Interviewer: The target is a bacterial HotDog ACOT-type domain-containing protein: MELISTKICKTSDIGVNDNLFGGTMLSWMDEAGGTYAAIKCCTPNMITLKIDEVVFQRPVKVKEHIKIYGKILSIGKSSIKLKIEAYRLNFNEHGQEDLVCSTQMLFVRINENGRATPIEEMVRVNLVKNL

The starting antibody Fv is: VH: QVQLQQWGAGLLKPSETLSLTCAVYGGAVSDMDLSWIRQPPGKGLEWIGEIFAFGSTNYNPSLKSRVTMSVDTSKNQFSLKVSSVTAADTAVYFCARWVLGEDFNGVWGKGTTVTVSS VL: QSVLTQPPSASGTPGQRVSISCSGSSSNIGGHIVWWYQQLPGTAPKLLIFDLDQRPSGVPDRFSGSKSGTSASLAISGLRSEDEADYYCAAWDDSLNMWVFGTGTKVTVL

In silico complex, binder last:
Amino acid sequence: MELISTKICKTSDIGVNDNLFGGTMLSWMDEAGGTYAAIKCCTPNMITLKIDEVVFQRPVKVKEHIKIYGKILSIGKSSIKLKIEAYRLNFNEHGQEDLVCSTQMLFVRINENGRATPIEEMVRVNLVKNL
Amino acid sequence: QVQLQQWGAGLLKPSETLSLTCAVYGGAVSDMDLSWIRQPPGKGLEWIGEIFAFGSTNYNPSLKSRVTMSVDTSKNQFSLKVSSVTAADTAVYFCARWVLGEDFNGVWGKGTTVTVSS
Amino acid sequence: QSVLTQPPSASGTPGQRVSISCSGSSSNIGGHIVWWYQQLPGTAPKLLIFDLDQRPSGVPDRFSGSKSGTSASLAISGLRSEDEADYYCAAWDDSLNMWVFGTGTKVTVL
Repeated sequence: MELISTKICKTSDIGVNDNLFGGTMLSWMDEAGGTYAAIKCCTPNMITLKIDEVVFQRPVKVKEHIKIYGKILSIGKSSIKLKIEAYRLNFNEHGQEDLVCSTQMLFVRINENGRATPIEEMVRVNLVKNL
Repeated sequence: QVQLQQWGAGLLKPSETLSLTCAVYGGAVSDMDLSWIRQPPGKGLEWIGEIFAFGSTNYNPSLKSRVTMSVDTSKNQFSLKVSSVTAADTAVYFCARWVLGEDFNGVWGKGTTVTVSS
Repeated sequence: QSVLTQPPSASGTPGQRVSISCSGSSSNIGGHIVWWYQQLPGTAPKLLIFDLDQRPSGVPDRFSGSKSGTSASLAISGLRSEDEADYYCAAWDDSLNMWVFGTGTKVTVL
């Protein structure tokens, strides 16, 4: 899996139980996944079509640092499916990371009319060659 | 592994509507694009069309006025309808998924034989 | 009217090399990658090779592709009896806005 984003949990990110709000974590993961999809598909015109089951494994506290990783699972004609995982850094054990949240996300290329359109053929083929 | 199982009415009279179903196992229909292809007896392959995310479709221009493709996410199925059939629509009909990945480089259903009587 | 033209048949003895041509135009082969399908008798087509040398898992490297201008070719080296099948090229066509298949080539192993 590839590192695609990093975040710090700030006081403004906290929900009602002194933990990072789950909606904020999802927003970070969707932005990271969206940017990764756009870069890989060579177009800014990628939208989130589907977020699969989201599993929150561990809480995140103020000052904790988050690494978000991505991996391509499959390439459709108009779509790209990603595995997205968020980890918190454990500063007590240098280099150790704990899984916080995981999901799968589907991104789709759209045209100027908001309709699904094929990702360019050579882009799709090159992504498969590099898997 | 994704697998496609297909079925539908095999014998039709002229002017009837052909209706075929393609069920997906080992994957979700919401995650894929799907094509329909047909092969008349003893002849080559003819692309009918494809369905994308959001239900967007692209049809063979020569068939476009008679073809409808749809998806049913609750049943995890794709459907093909061809209206006003004639003997020229007699063929084996295939559904096919074109997804490129480590082990996925196209998956085809086994085909459904459709015969339109004279 | 076929958009991609293939010879109707090709033959060889075991161990020989057989080549299958696919003739198209600038709106299809000239601007797009070429896909090759194998269809064994009584079965669905199976993706054999695309973009010259990209083979799905389980397809032996004795299958290879080439492309020149608006024409493409599939080569089968070390021909075996199990290679007896129909072979189709395919490409996207910009002018027709559709996927087009070749006329098909029946390969016979003598």

Designer: Every structure and binding effect we discuss comes from prediction rather than measurement.

Interviewer: Numbering sequentially along the heavy chain (HC) and light chain (LC), the first step is HC S56L. The serine grazes target R115 and A116. True or false: predicted binding falls below that of the start.

Designer: True, it is predicted to bind far less well. No reliable bound arrangement emerges, so there are no new contacts to read. Leucine may be too bulky beside this target loop.

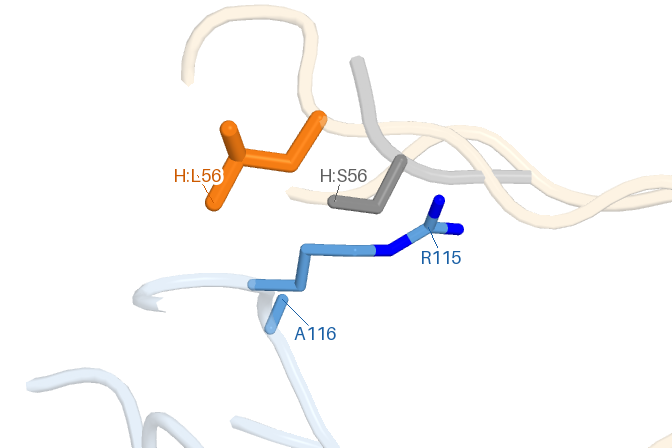
HC S56L, with the old side chain gray, the new one orange, and target R115 and A116 blue. Only one of the repeated predictions is pictured each time, with dashes for its possible hydrogen bonds; the text counts only contacts that most of the models share.

Interviewer: HC L100 hydrogen-bonds to target I75, backbone to backbone, and rests on V128, while LC F50 lies against target V125. What happens if we combine HC L100I, LC F50Y and HC S56F?

Designer: Predicted binding gets much weaker, and the complex is uncertain. Bulk at HC 56 could again be responsible, but the swaps can't be separated.

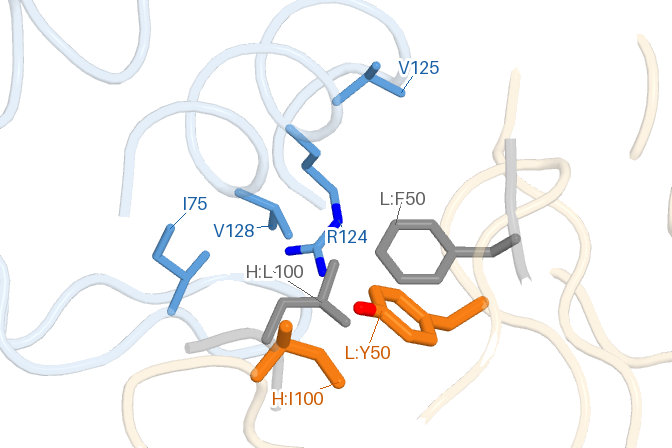
HC L100I and LC F50Y with target I75, R124, V125 and V128.

Interviewer: HC A28 just brushes target K50. Would ordering HC A28S give me a better binder?

Designer: No, an equivalent one by prediction, so the start remains the running best. Serine also only brushes K50, probably too peripheral for its hydroxyl to matter.

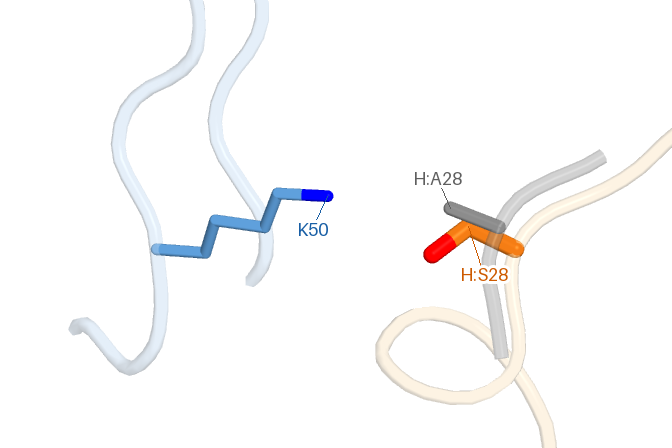
HC A28S with target K50.

Interviewer: HC S30 hydrogen-bonds to target K50, HC D31 forms salt bridges with target K50 and K81, and HC G101 skims target V128 and L131. Which direction does binding take with HC S30R, HC D31Y and HC G101Y?

Designer: Sharply downward in the prediction, with no dependable pose. Removing an acid and adding a base near lysines looks unfavorable, though the added bulk could also contribute.

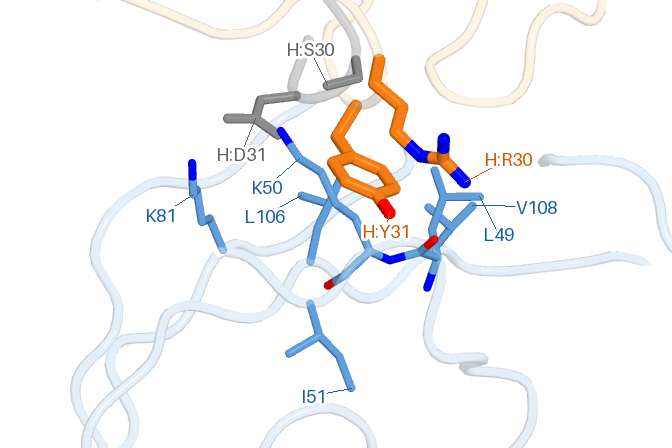
HC D31Y and HC S30R laid onto the earlier pose, with target residues including K50 and K81.

Interviewer: HC F54 sits against target I47 and L49, and HC V99 lightly meets target S74 and I75. Rate HC F54I and HC V99Y, plus HC D31Q at that lysine-binding aspartate, as positive, negative or null for affinity.

Designer: Strongly negative, the prediction says, and the binder has no clear placement. Lost charge pairing, lost aromatic surface or crowding could each explain it.

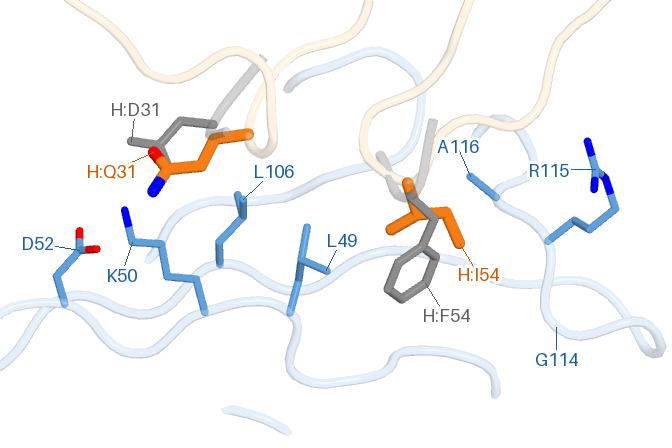
HC F54I and HC D31Q with target residues including L49, K50 and D52.

Interviewer: I'm deciding whether to order HC S30K, HC S56L and HC L100D together. The old residues meet target K50, the R115 loop, and I75 and V128, respectively. Better or worse than the running best?

Designer: Far worse by prediction, without a trustworthy complex. HC S56L is already damaging alone, so I can't tell what a lysine facing K50 or an acid beside V128 adds.

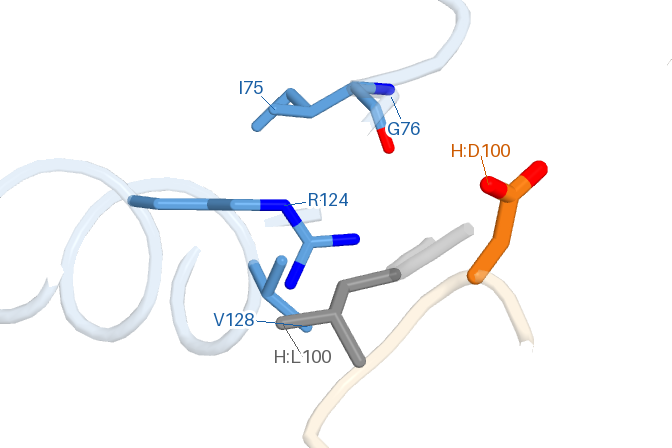
HC L100D with target I75, G76, R124 and V128.

Interviewer: HC A53 nestles against V108 on a target strand. True or false: with HC A53K, the binder no longer matches the running best.

Designer: True, computed binding is far weaker, and no pose is convincing. A charged side chain probably suits neither that valine nor its hydrophobic surroundings.

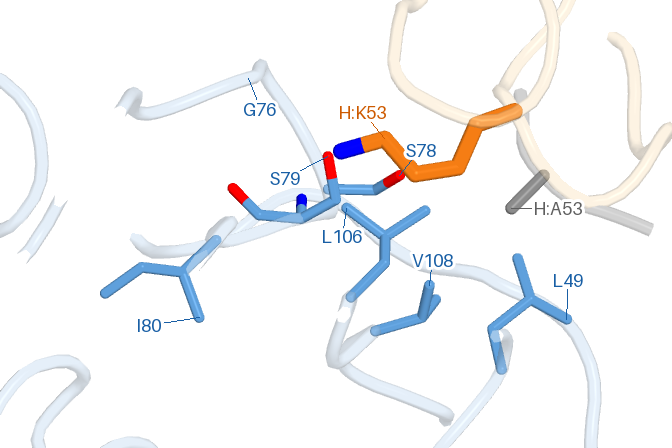
HC A53K laid onto the earlier pose, with target residues including L49, S79 and V108.

Interviewer: HC N105, in CDR-H3, has no consistent target contact. What happens if we go with HC N105H?

Designer: Predicted binding is roughly unchanged, and the swap isn't kept. Histidine makes no lasting contact either, which likely explains the indifference.

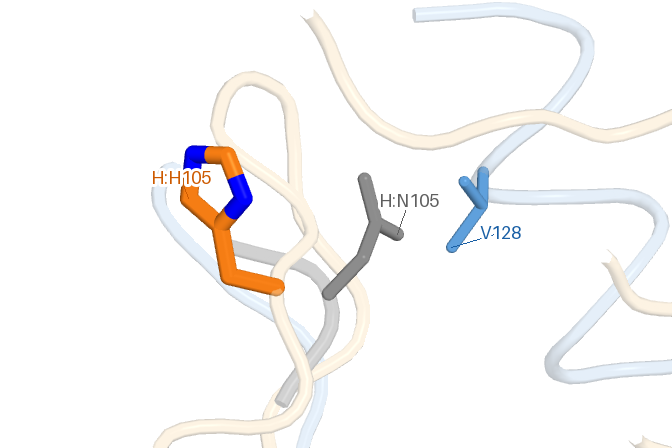
HC N105H with target V128.

Interviewer: HC E50 lies against target K77 and forms a salt bridge with it. Would HC E50S give me a better binder?

Designer: No, a worse one is predicted. Serine loses touch with the target. HC D33 also loses its hydrogen bonds to target S78, though it gains contact with G76, and HC F52 comes off target P118. The salt bridge seems to help position the K77 loop for neighboring contacts.

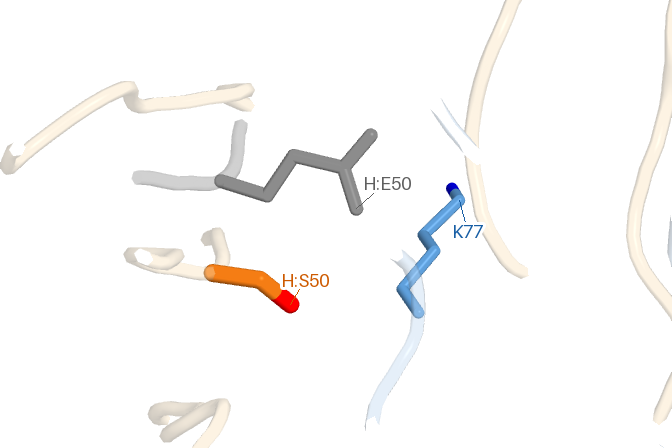
HC E50S with target K77.

Interviewer: LC I33 leans on target E121 and V125, and its backbone hydrogen-bonds to E121. Which way does binding move with LC I33D?

Designer: Steeply downward, as modelled, leaving no credible pose. Aspartate would put negative charge beside E121 and remove hydrophobic cover from that helix.

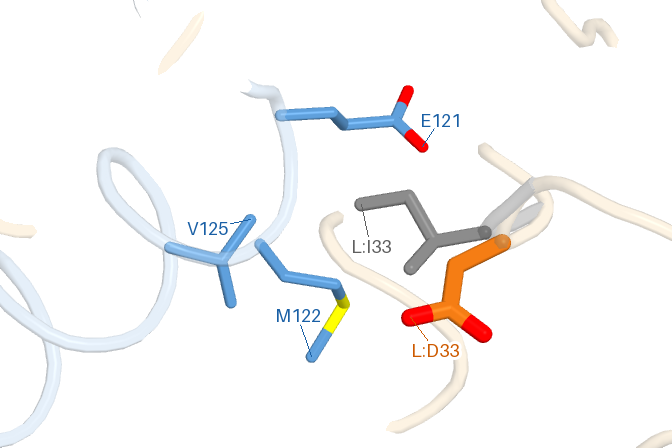
LC I33D laid onto the earlier pose, with target E121, M122 and V125.

Interviewer: HC D33 hydrogen-bonds to the backbone of target K77 and S78, and to the S78 side chain. Rate HC D33T for affinity.

Designer: Heavily negative in the prediction, with the binding mode unresolved. A carboxylate can accept several hydrogen bonds from a loop at once, which threonine probably can't reproduce.

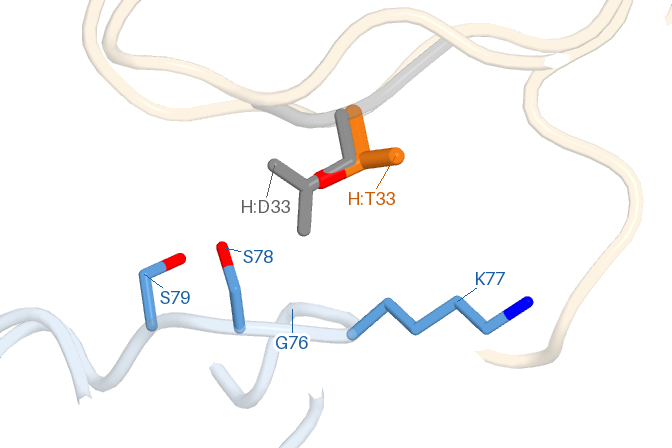
HC D33T laid onto the earlier pose, with target G76, K77, S78 and S79.

Interviewer: I'm considering HC S56R, replacing the serine that grazes target R115 and A116. Better or worse?

Designer: Much worse; predicted binding drops and no reliable complex forms. Repulsion from R115 is possible, but neutral leucine fares badly too, so limited room is the simpler inference.

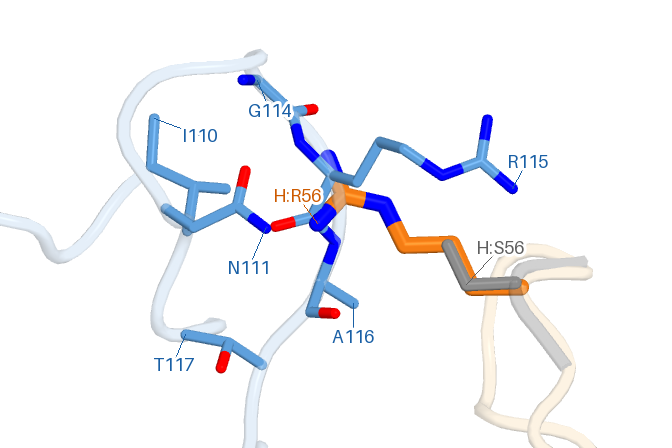
HC S56R laid onto the earlier pose, with target residues including R115 and A116.

Interviewer: HC A53 touches target V108. LC D51 contacts target V125 and salt-bridges to K129, and LC W99 skims target E121. True or false: with HC A53M, LC D51F and LC W99H, binding falls below the running best.

Designer: False; it is predicted to bind better and becomes the running best. HC M53 reaches target S79 as well as V108. LC F51 covers target M122, V125 and K129 without the salt bridge, and LC H99 has no persistent contact.

Elsewhere, HC D31 gains target L106 and LC W35 gains target V125. HC S30 loses its hydrogen bond to target K50, while HC D31 gives up both its bridge to target K81 and its closeness to the like-charged D52. Methionine may fill space that alanine leaves empty, without lysine's charge, but this step isolates no swap.

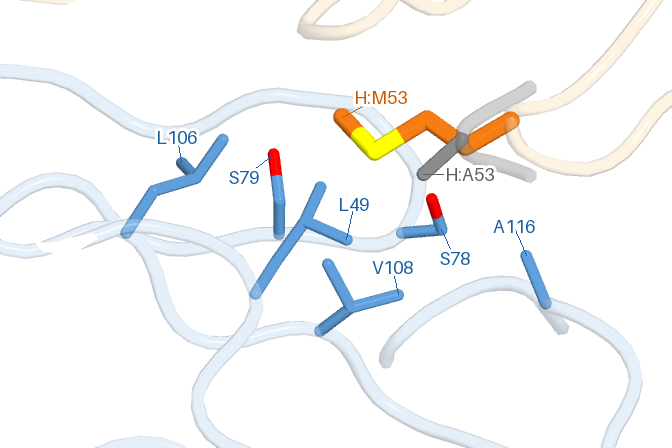
HC A53M with target residues including L49, S79 and V108.

Interviewer: HC D33 holds the target's K77 loop, LC H32 hydrogen-bonds to target E121, and LC W92 brushes target K77 and E121. What happens with HC D33Y, LC H32K and LC W92R?

Designer: Expected binding gets far weaker, with no settled pose. Losing the aspartate is a plausible cause, given HC D33T, but the LC swaps may hurt too.

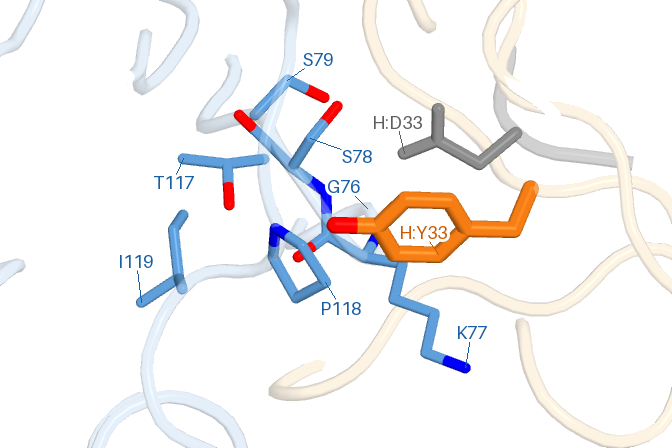
HC D33Y laid onto the earlier pose, with target residues including K77, S78 and P118.

Interviewer: LC F51 now lies across target M122, V125 and K129. Would ordering LC F51D give me a better binder than I have?

Designer: Yes, a better one by prediction, and it becomes the running best. Aspartate gives up M122, keeps V125 and K129, and restores the K129 salt bridge. Charge pairing seems worth more here than broader hydrophobic contact. That suggests the earlier gain comes from HC A53M, LC W99H or both.

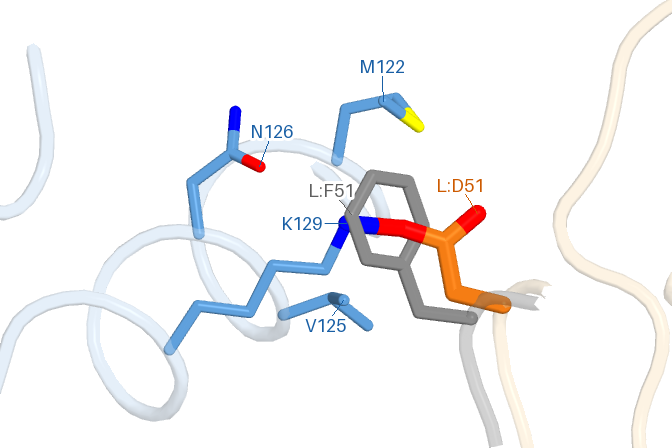
LC F51D with target M122, V125, N126 and K129.

Interviewer: HC F52 rests on target K77 and P118, HC L100 meets target I75 and V128, and LC I33 covers target E121, M122 and V125. Give the direction for HC F52W, HC L100T and LC I33L together.

Designer: Downward; modelled binding deteriorates greatly. HC W52 sits on target A116 instead. HC T100 loses the backbone bond and only grazes V128, and LC L33 retains just E121. LC D51 gains a salt bridge to target R124, but HC D33 loses its bonds to target S78 and LC W35 leaves V125. The interface appears to shift, though I can't assign that to one swap.

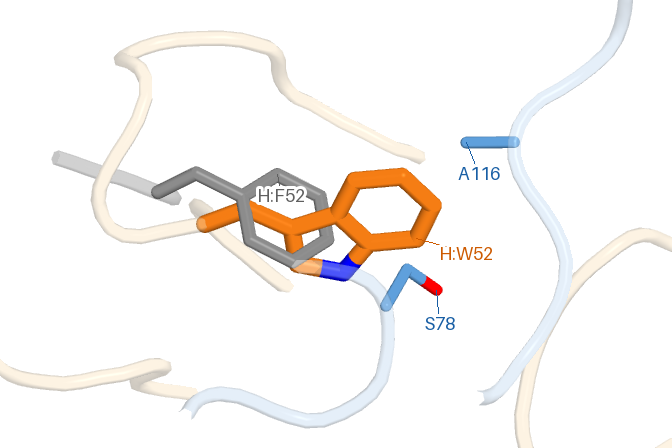
HC F52W with target S78 and A116, the old binder laid onto the new pose.

Interviewer: HC F54 now spans target I47, L49, R115 and A116. HC G55 makes no regular contact, and HC V99 skims target S74, I75 and G76. Rate HC F54I, HC G55Y and HC V99L together.

Designer: Strongly negative for predicted affinity, so the running best stands. HC I54 keeps only L49, and HC Y55 finds no stable partner. HC L99 settles against target S74, and HC M53 adds target L49. Losing the ring's broad coverage may outweigh those gains, or replacing glycine may strain CDR-H2.

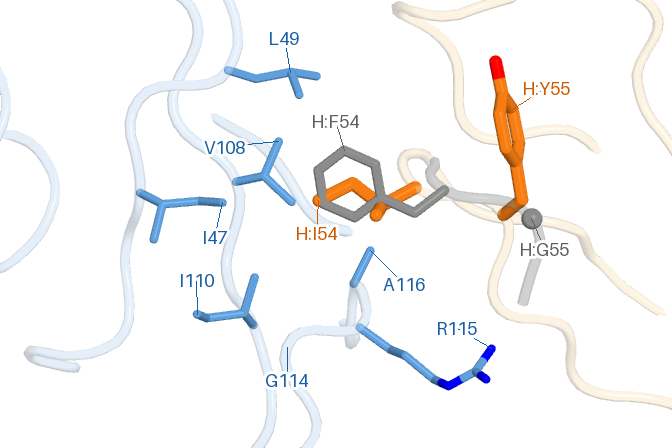
HC F54I and HC G55Y with target residues including I47, L49, R115 and A116.

Interviewer: Which design comes out best overall?

Designer: The one carrying HC A53M and LC W99H, with LC D51 as at the start. It is predicted to bind far better than the starting design, with a confidently modelled interface: VH: QVQLQQWGAGLLKPSETLSLTCAVYGGAVSDMDLSWIRQPPGKGLEWIGEIFMFGSTNYNPSLKSRVTMSVDTSKNQFSLKVSSVTAADTAVYFCARWVLGEDFNGVWGKGTTVTVSS VL: QSVLTQPPSASGTPGQRVSISCSGSSSNIGGHIVWWYQQLPGTAPKLLIFDLDQRPSGVPDRFSGSKSGTSASLAISGLRSEDEADYYCAAWDDSLNMHVFGTGTKVTVL

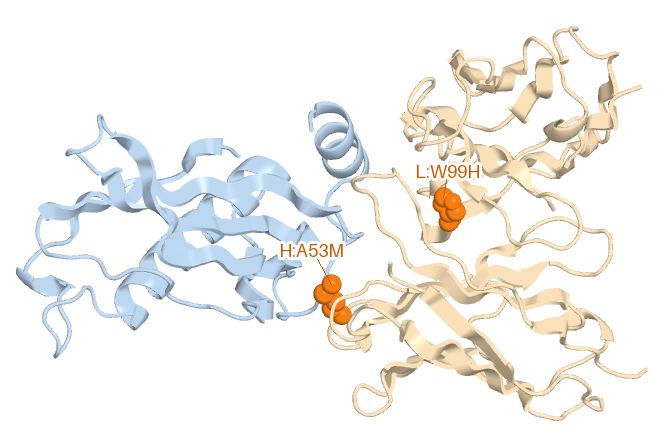
The whole final complex, target pale blue and binder pale orange, with side chains that differ from the start as orange spheres.

Interviewer: What does this target want from a binder?

Designer: The predictions favor acids facing its lysines and their surroundings: HC D33 and HC E50 at the target's K77–S78 loop, and LC D51 at target K129. Single swaps support each. HC D31 at target K50 fits the pattern, though it changes only in combinations.

They also favor hydrophobic side chains that fit closely. HC M53 and HC F54 cover the target strands around V108, I47 and L49, and HC F52 meets target K77 and P118. Along the target helix, LC I33, LC W35 and LC F50 gather around V125, while LC H32 hydrogen-bonds to E121. HC L100 touches target V128 and bonds to the I75 backbone. Most of that rests on contacts and combined swaps, so individual contributions are less certain.

Finally, they favor a small serine at HC 56, which hydrogen-bonds to the target A116 backbone in the final design. The swaps at HC 28 and HC 105 make little predicted difference. What the predictions disfavor is bulk at HC 56, lysine at HC 53, aspartate at LC 33, and giving up the acids that hold the target's K77 loop.